Nanobody designs against a Clostridium MazG-like protein

The starting design is a 119-residue nanobody (VHH) that sits against a helical surface of a MazG-like family protein from Clostridium. All structures and outcomes here are computational predictions of the interface, not measurements.

Target sequence: MDIKISLIENSINKIVSTALEQMEGTIKPTISKREGIVKLGTISEFILTLYEKAKENGINDNELEKIWDLKRKSDDNLQMLFEELYLD

Starting nanobody: QVQLVESGGGLVQAGGSLRLSCAASGYTSSIFFMGWYRQAPGKERELVAGIFLYSGRTYYADSVKGRFTISRDNAKNTVYLQMNSLKPEDTAVYYCAAFTLSGSPEFYWGQGTQVTVSS

This is the structural model for those sequences.
Amino acid sequence: MDIKISLIENSINKIVSTALEQMEGTIKPTISKREGIVKLGTISEFILTLYEKAKENGINDNELEKIWDLKRKSDDNLQMLFEELYLD
Amino acid sequence: QVQLVESGGGLVQAGGSLRLSCAASGYTSSIFFMGWYRQAPGKERELVAGIFLYSGRTYYADSVKGRFTISRDNAKNTVYLQMNSLKPEDTAVYYCAAFTLSGSPEFYWGQGTQVTVSS
């Protein structure tokens, strides 16, 4: 299975960047971090589903590990945003 | 909608141990974080320990590191807090919390369980 891992990684990076940047206009940092948490949660569930389907379809262990690394990255950033927003 | 039920609180001597349990029911598929908060009289509610259900990663307040361990049973959406080497300053009402991603991200809270550590 040829999975566009870089596209998923770019989405994660953009969500985190948006959540952490000082935004001009009407968007407040707490709103952008909360949106980032929701989006990264959705992405994490998508990656898990992708991992499970790839495993069912016999994708090799190297590719499975790359998919799982994306889930770790998504969950690490989700944890960071959650800690900044709710656990100061 | 999520309901949380805590158990395991009580009175214990300093240096003793307790194990708290929190069972989640309802729309549990969207829970991404479960944790234990505590509130002593006159103080703000503070996070003690938490676990991210997607990854199993854990968080501990500095005051409890090395003494408390959070764990989970994914099949039952249940988290546990093993509290060892208890001190009088651990005395508080302990609340189970869950953070969900369904609809609007929300914290859900249990009713709390009293932990009292006598010196």
């Amino acid at each position: 299975m040829d999975i566009k891992i870089s596209l998923i990684e770019n989405s994660i990076n953009k969500i985190v960047s948006t959540a952490l940047e000082q935004m001009e206009g009407t968007i407040k940092p707490t709103i952008s971090k909360r949106e980032g948490i929701v989006k990264l949660g959705t992405i994490s569930e998508f990656i898990l589903t992708l991992y499970e389907k790839a495993k069912e379809n016999g994708i090799n262990d190297n590719e499975l590990e790359k998919i799982w690394d994306l889930k770790r990255k998504s969950d690490d950033n989700l944890q960071m945003l959650f800690e900044e927003l709710y656990l100061d | 909608q999520v309901q949380l039920v805590e158990s395991g609180g009580g009175l214990v001597q300093a240096g003793g141990s307790l194990r708290l349990s929190c069972a989640a029911s309802g729309y549990t598929s969207s829970i991404f974080f479960m944790g234990w908060y505590r509130q002593a009289p006159g103080k703000e509610r503070e996070l003690v320990a938490g676990i991210f259900l997607y990854s199993g990663r854990t968080y501990y307040a500095d005051s409890v590191k090395g003494r408390f361990t959070i764990s989970r049973d994914n099949a039952k959406n249940t988290v546990y807090l093993q509290m060892n080497s208890l001190k009088p300053e651990d005395t508080a009402v302990y609340y189970c919390a869950a953070f969900t991603l369904s609809g609007s991200p929300e914290f859900y809270w249990g009713q709390g369980t009293q932990v009292t550590v006598s010196s």

Numbering runs sequentially along each chain, without an antibody numbering scheme. The binder's F32 and F33 (CDR1), F52 (CDR2), and F99 and F107 (CDR3) gather around the target's F82, and between them also reach I37, L78, Q79 and Y86. At one edge, binder L47 and Y59 rest on target L87, while binder S55 meets D75 and R57 forms a salt bridge with D76. At the other, binder L101 lies over target G41, and S104 and P105 hydrogen-bond to R34. Each design mutates the parent, meaning the best design so far, and is compared with it.

1. The F32W/P105A variant's predicted affinity for the target decreases. In the parent, F32 in CDR1 lies against the target's L78 and F82, while P105 in CDR3 contacts R34 and V38. The variant cannot be placed reliably, so its contacts are unknown. Tryptophan may be too bulky here, or alanine may loosen the loop, but the pair does not separate these possibilities. The parent stays.

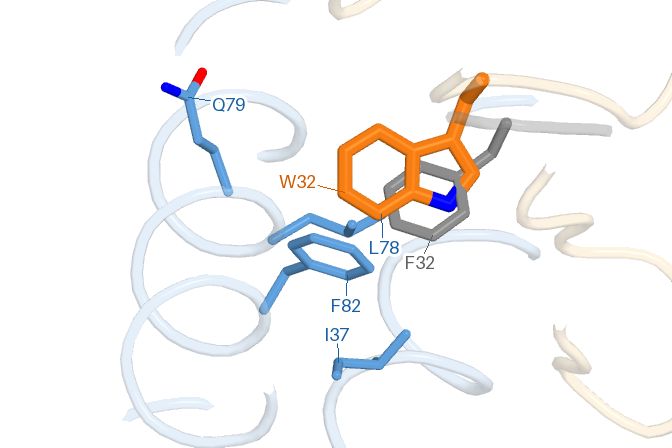
F32W beside the target's I37, L78, Q79 and F82, with the old side chain gray, the new one orange and target residues blue. The close-ups each come from a single predicted structure, whose polar contacts are dashed; the text follows the consensus of the predictions, so the two can differ.

2. For F52S, the affinity prediction comes back about flat. The CDR2 ring covers the target's Q79 and F82, whereas serine only grazes Q79, and binder L101 also loses target G41. In exchange, binder Y54 settles on target L78 and binder Y59 hydrogen-bonds to Q79 and E83. These gains may offset the missing ring. The parent keeps F52.

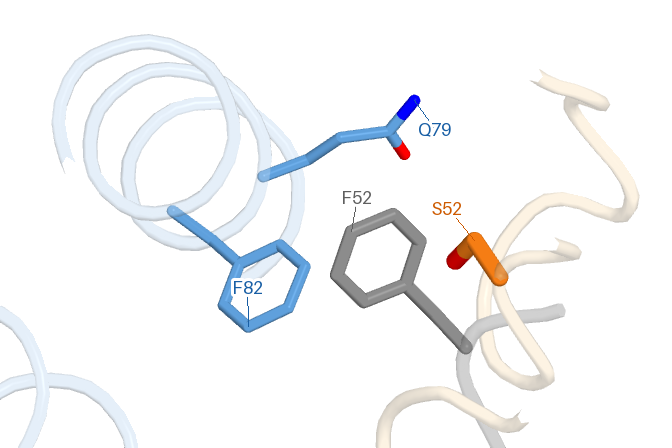
F52S with the target's Q79 and F82.

3. If L101P is applied to the binder, binding is predicted to go up. Leucine at this CDR3 position contacts only the target's G41, while proline also fits against I37 and L78, and binder F32 gains a contact with D75. Glycine leaves a shallow spot on a helix, which a compact ring probably fills well, and proline may also stiffen the loop. This design becomes the parent.

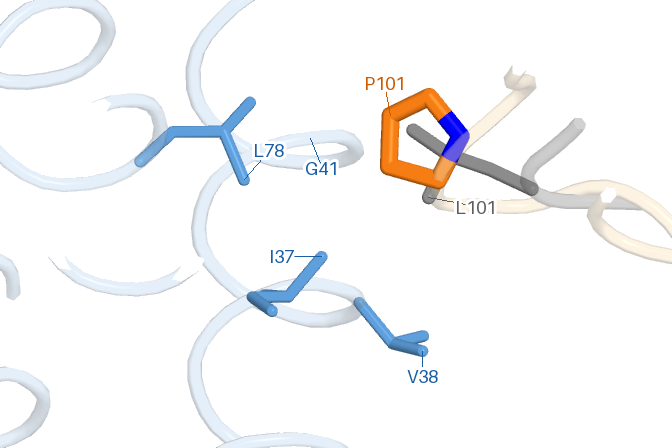
L101P among the target's I37, V38, G41 and L78.

4. The model's output for R57Y/E106W is severely impaired binding. Both residues are now peripheral: R57 in CDR2 only brushes the target's Q79 and E83, and E106 in CDR3 skims R34, V38 and Y86. The variant has no dependable pose. Trading charged, water-friendly side chains for large rings may crowd the rim, though such faint contacts explain little. Neither mutation is kept.

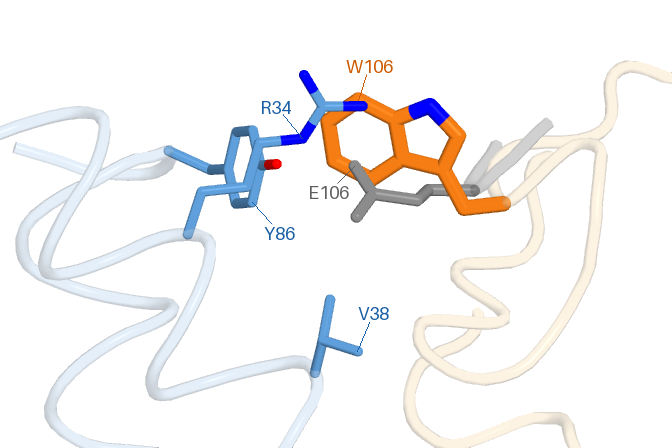
E106W near the target's R34, V38 and Y86, with the variant laid onto the parent's pose.

5. On this prediction, F33N/P105A would make binding stronger. In CDR1, N33 still lies against the target's F82, so that contact needs no aromatic ring. In CDR3, P105 has had no stable contact in the current parent, but A105 rests against target R34 and hydrogen-bonds to it through the backbone, as binder S104 now does too. Alanine may let the loop settle closer, although the credit belongs to the pair. The result also casts suspicion on F32W in design 1, albeit in a different background. Both mutations join the parent.

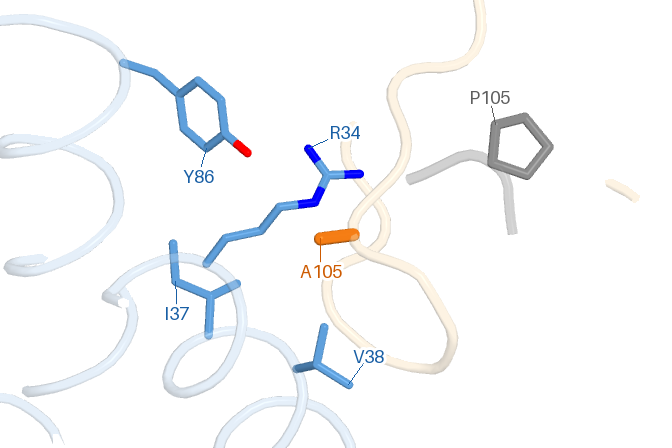
P105A with the target's R34, I37, V38 and Y86, the old binder laid onto the new pose.

6. The binder bearing P101L/G103D is expected to engage the target far less tightly than the parent does. In the parent's CDR3, P101 sits on the target's G41 and L78, and G103 passes lightly by V38 and T42. No trustworthy pose emerges for the variant. Restoring leucine undoes the mutation of design 3, and aspartate may add to the cost by putting a charge beside V38 and restricting a flexible turn. The parent is unchanged.

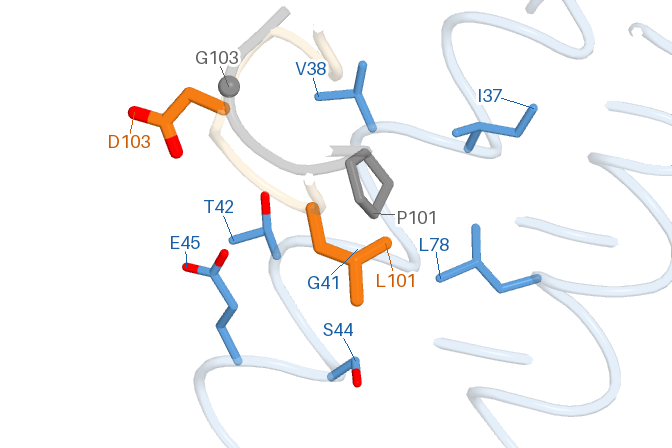
P101L/G103D near the target's I37, V38, G41, T42, E45 and L78, with the variant laid onto the parent's pose.

7. The F99V/G103I variant's computed affinity falls sharply. F99 in CDR3 spans the target's I37, F82 and Y86, while G103 sits at the fringe near V38 and T42. The variant's placement is uncertain. Valine is probably too short to span the same patch, and branched isoleucine may not suit a glycine turn, so either could be responsible. Both are dropped.

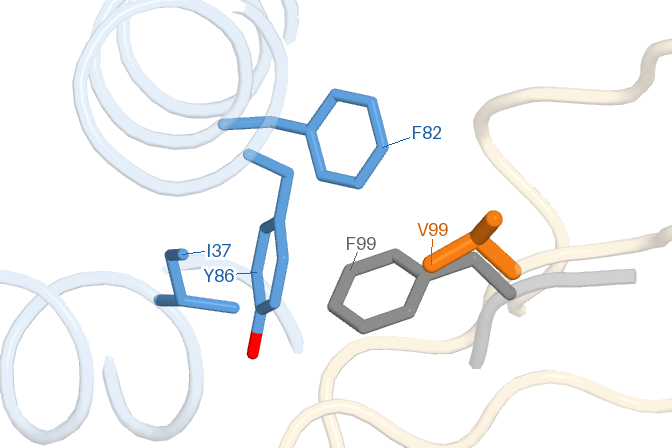
F99V facing the target's I37, F82 and Y86.

8. With S30V/A105Y, the affinity prediction is down. In CDR1, S30 hardly reaches the target's E45, whereas V30 contacts it and forms a backbone hydrogen bond. In CDR3, however, Y105 holds no lasting contact, and the backbone hydrogen bonds from binder positions 104 and 105 to target R34 disappear. A large ring probably displaces this part of the loop, costing more than the E45 contact returns. The parent stays.

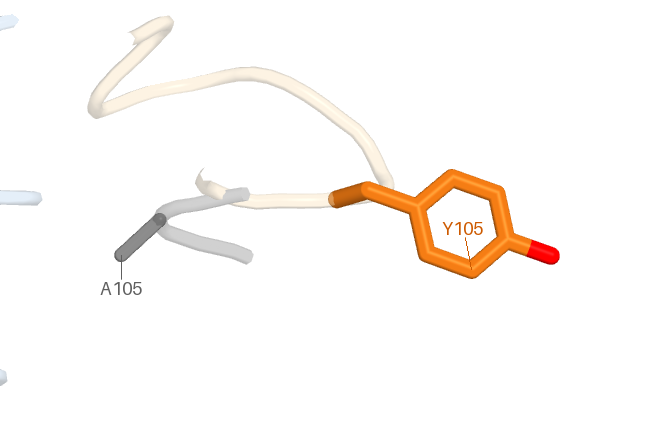
A105Y, with the old binder laid onto the new pose and no target residue close enough to draw.

9. If F32Y is applied, binding is expected to go down. F32 in CDR1 now lies against the target's D75, L78 and Q79. Tyrosine keeps these contacts and adds hydrogen bonds to the backbone of D75 and Q79, so the contacts alone do not explain the loss. Burying a hydroxyl may cost more than it returns when the helix backbone already has hydrogen-bond partners. F32 is retained.

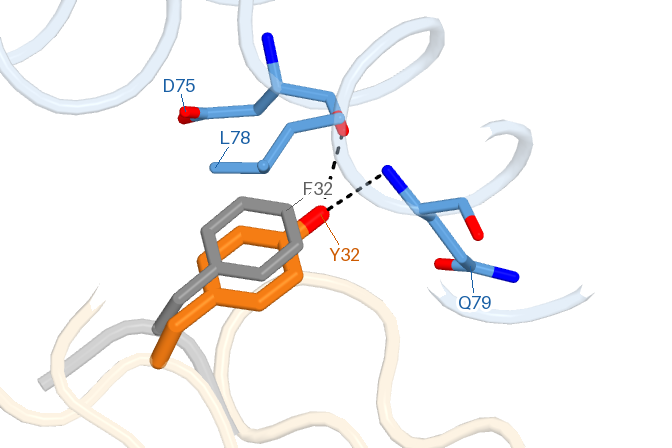
F32Y against the target's D75, L78 and Q79.

10. For S30N/F99L, the model gives greatly impaired binding and no reliable pose. S30 in CDR1 is only marginally in touch with the target's E45, while F99 in CDR3 covers I37, F82 and Y86. Leucine is hydrophobic but lacks a flat face to present to the target's rings. That makes F99L the likelier cause, though it is not tested alone. Neither mutation carries forward.

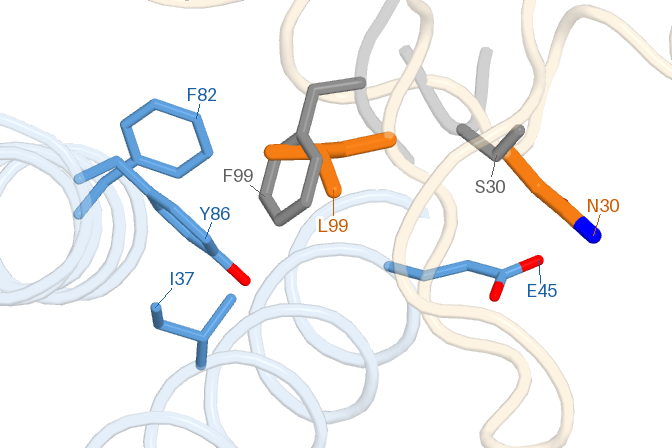
S30N/F99L with the target's I37, E45, F82 and Y86.

11. On this prediction, Y59F would leave binding about the same. Either ring at this CDR2 position rests on the target's L87, suggesting that the hydroxyl contributes little in this parent. Y59 stays.

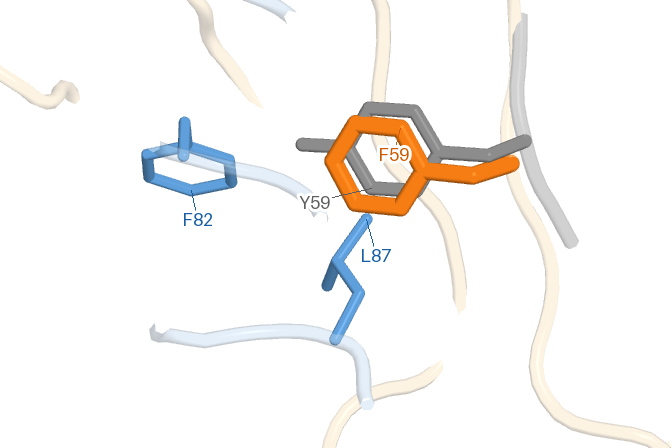
Y59F near the target's F82 and L87.

12. The binder bearing F32L/F99I is predicted to hold the target much less tightly than the parent does. The mutations remove the CDR1 ring from the target's D75, L78 and Q79 and the CDR3 ring from I37, F82 and Y86, and the variant cannot be positioned with confidence. Both replacements are hydrophobic, so shape and size probably matter at one or both sites. The parent keeps both phenylalanines.

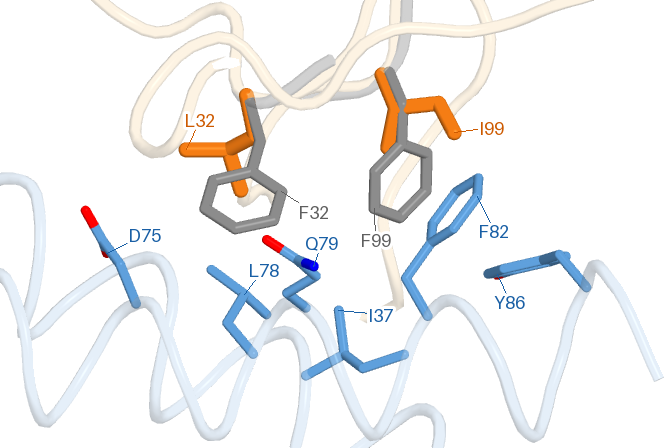
F32L/F99I with the target's I37, D75, L78, Q79, F82 and Y86, the variant laid onto the parent's pose.

13. The F32H/P101M variant's modelled affinity drops steeply. F32 in CDR1 and P101 in CDR3 share the target's L78, with F32 also on D75 and Q79 and P101 on G41. The variant's pose is unresolved. Histidine brings polarity to this patch and methionine replaces a rigid ring with a flexible chain, either of which could spoil the fit. Both are discarded.

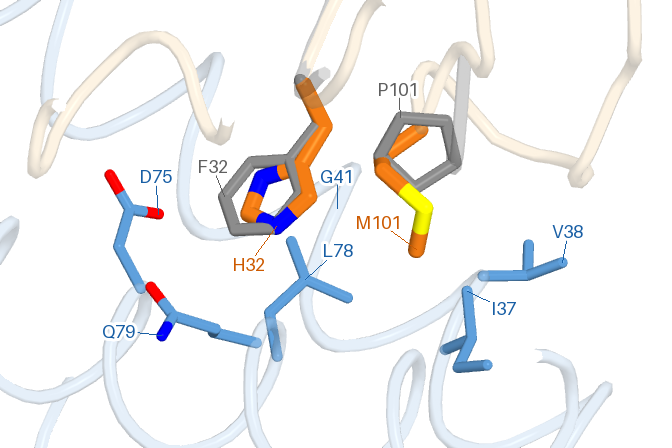
F32H/P101M near the target's I37, V38, G41, D75, L78 and Q79, with the variant laid onto the parent's pose.

14. For S55N/S104N, the affinity prediction is up. N55 in CDR2 hydrogen-bonds to the target's Q79, and N104 in CDR3 keeps a backbone hydrogen bond to R34, just as the serines do. The unchanged contacts do not account for the gain. Asparagine may suit the local loop shapes better, but neither mutation is isolated. This design becomes the parent.

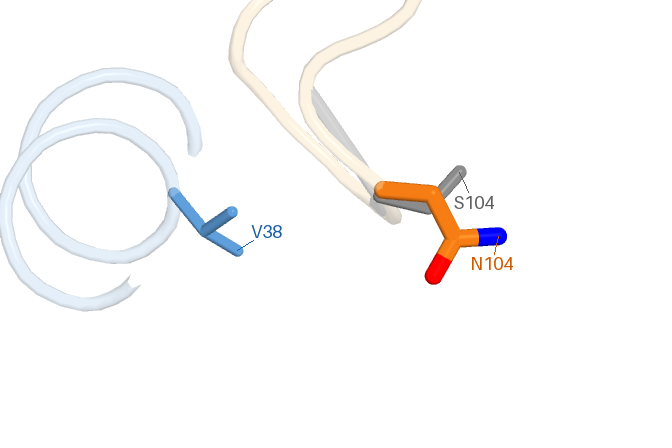
S104N beside the target's V38.

15. If Y59S/F99Y is applied, predicted binding goes down a long way. In CDR2, serine barely reaches the target's L87, which tyrosine covers. In CDR3, Y99 keeps target I37, F82 and Y86, but the loop loses contacts elsewhere: P101 with I37, and N104 and A105 with R34. Binder Y54 gains a contact with target Q79. The added hydroxyl may shift CDR3, and the missing ring at 59 may weaken the opposite edge. The parent stays.

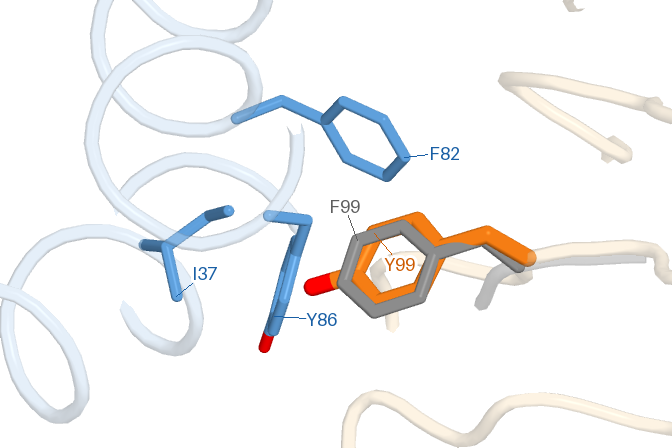
F99Y against the target's I37, F82 and Y86.

16. The model's output for S30K is essentially unaltered binding. Lysine in CDR1 forms a salt bridge with the target's E45, which serine scarcely approaches. An ion pair at the rim probably earns little, because water competes for both charges and the long side chain loses freedom. S30 is kept.

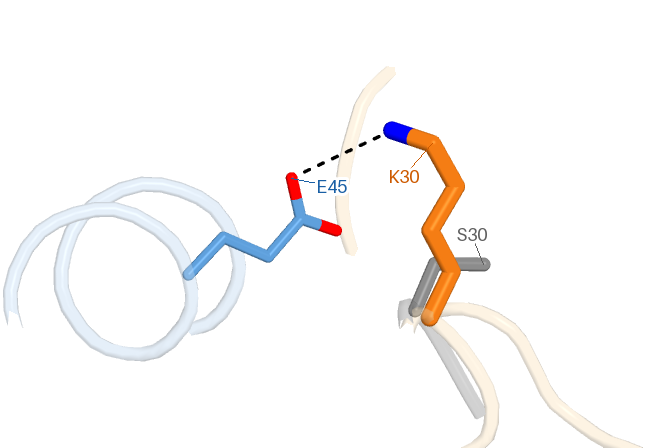
S30K with the target's E45.

The best design overall is design 14, which carries F33N/S55N/L101P/S104N/P105A. It is predicted to bind far better than the start, and its modelled interface is confident.

Final nanobody: QVQLVESGGGLVQAGGSLRLSCAASGYTSSIFNMGWYRQAPGKERELVAGIFLYNGRTYYADSVKGRFTISRDNAKNTVYLQMNSLKPEDTAVYYCAAFTPSGNAEFYWGQGTQVTVSS

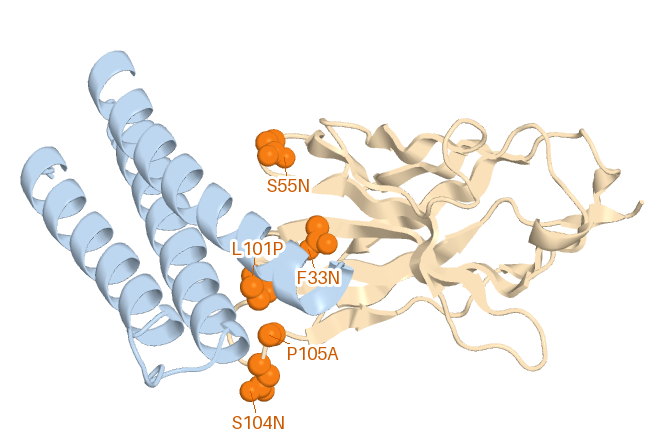
The whole final complex, with the target pale blue, the binder pale orange and the side chains that differ from the start as orange spheres.

The predictions favor a binder that covers the target's I37, L78, F82 and Y86 with closely fitting nonpolar side chains. Phenylalanine is preferred at binder positions 32 and 99, with F107 alongside on F82 and Y86. Every design that replaces either F32 or F99 fares worse, although only F32Y is tested alone. Proline suits position 101, over the target's G41. Position 59 accepts either tyrosine or phenylalanine against L87, while positions 33 and 52 can do without a ring.

Around this core, the predictions favor modest side chains that preserve hydrogen bonds: binder N104 and A105 holding target R34 through the backbone, and N55 on Q79. In the final model, binder Y54 also bonds to target D75, D76 and Q79, and Y27 and S102 to E45, though these positions are never varied. The evidence from paired mutations argues against replacing G103 or putting large rings at 57, 105 and 106. Added polar contacts are no guarantee of a predicted gain, since a salt bridge from position 30 changes little and a hydrogen-bonding hydroxyl at 32 weakens modelled binding.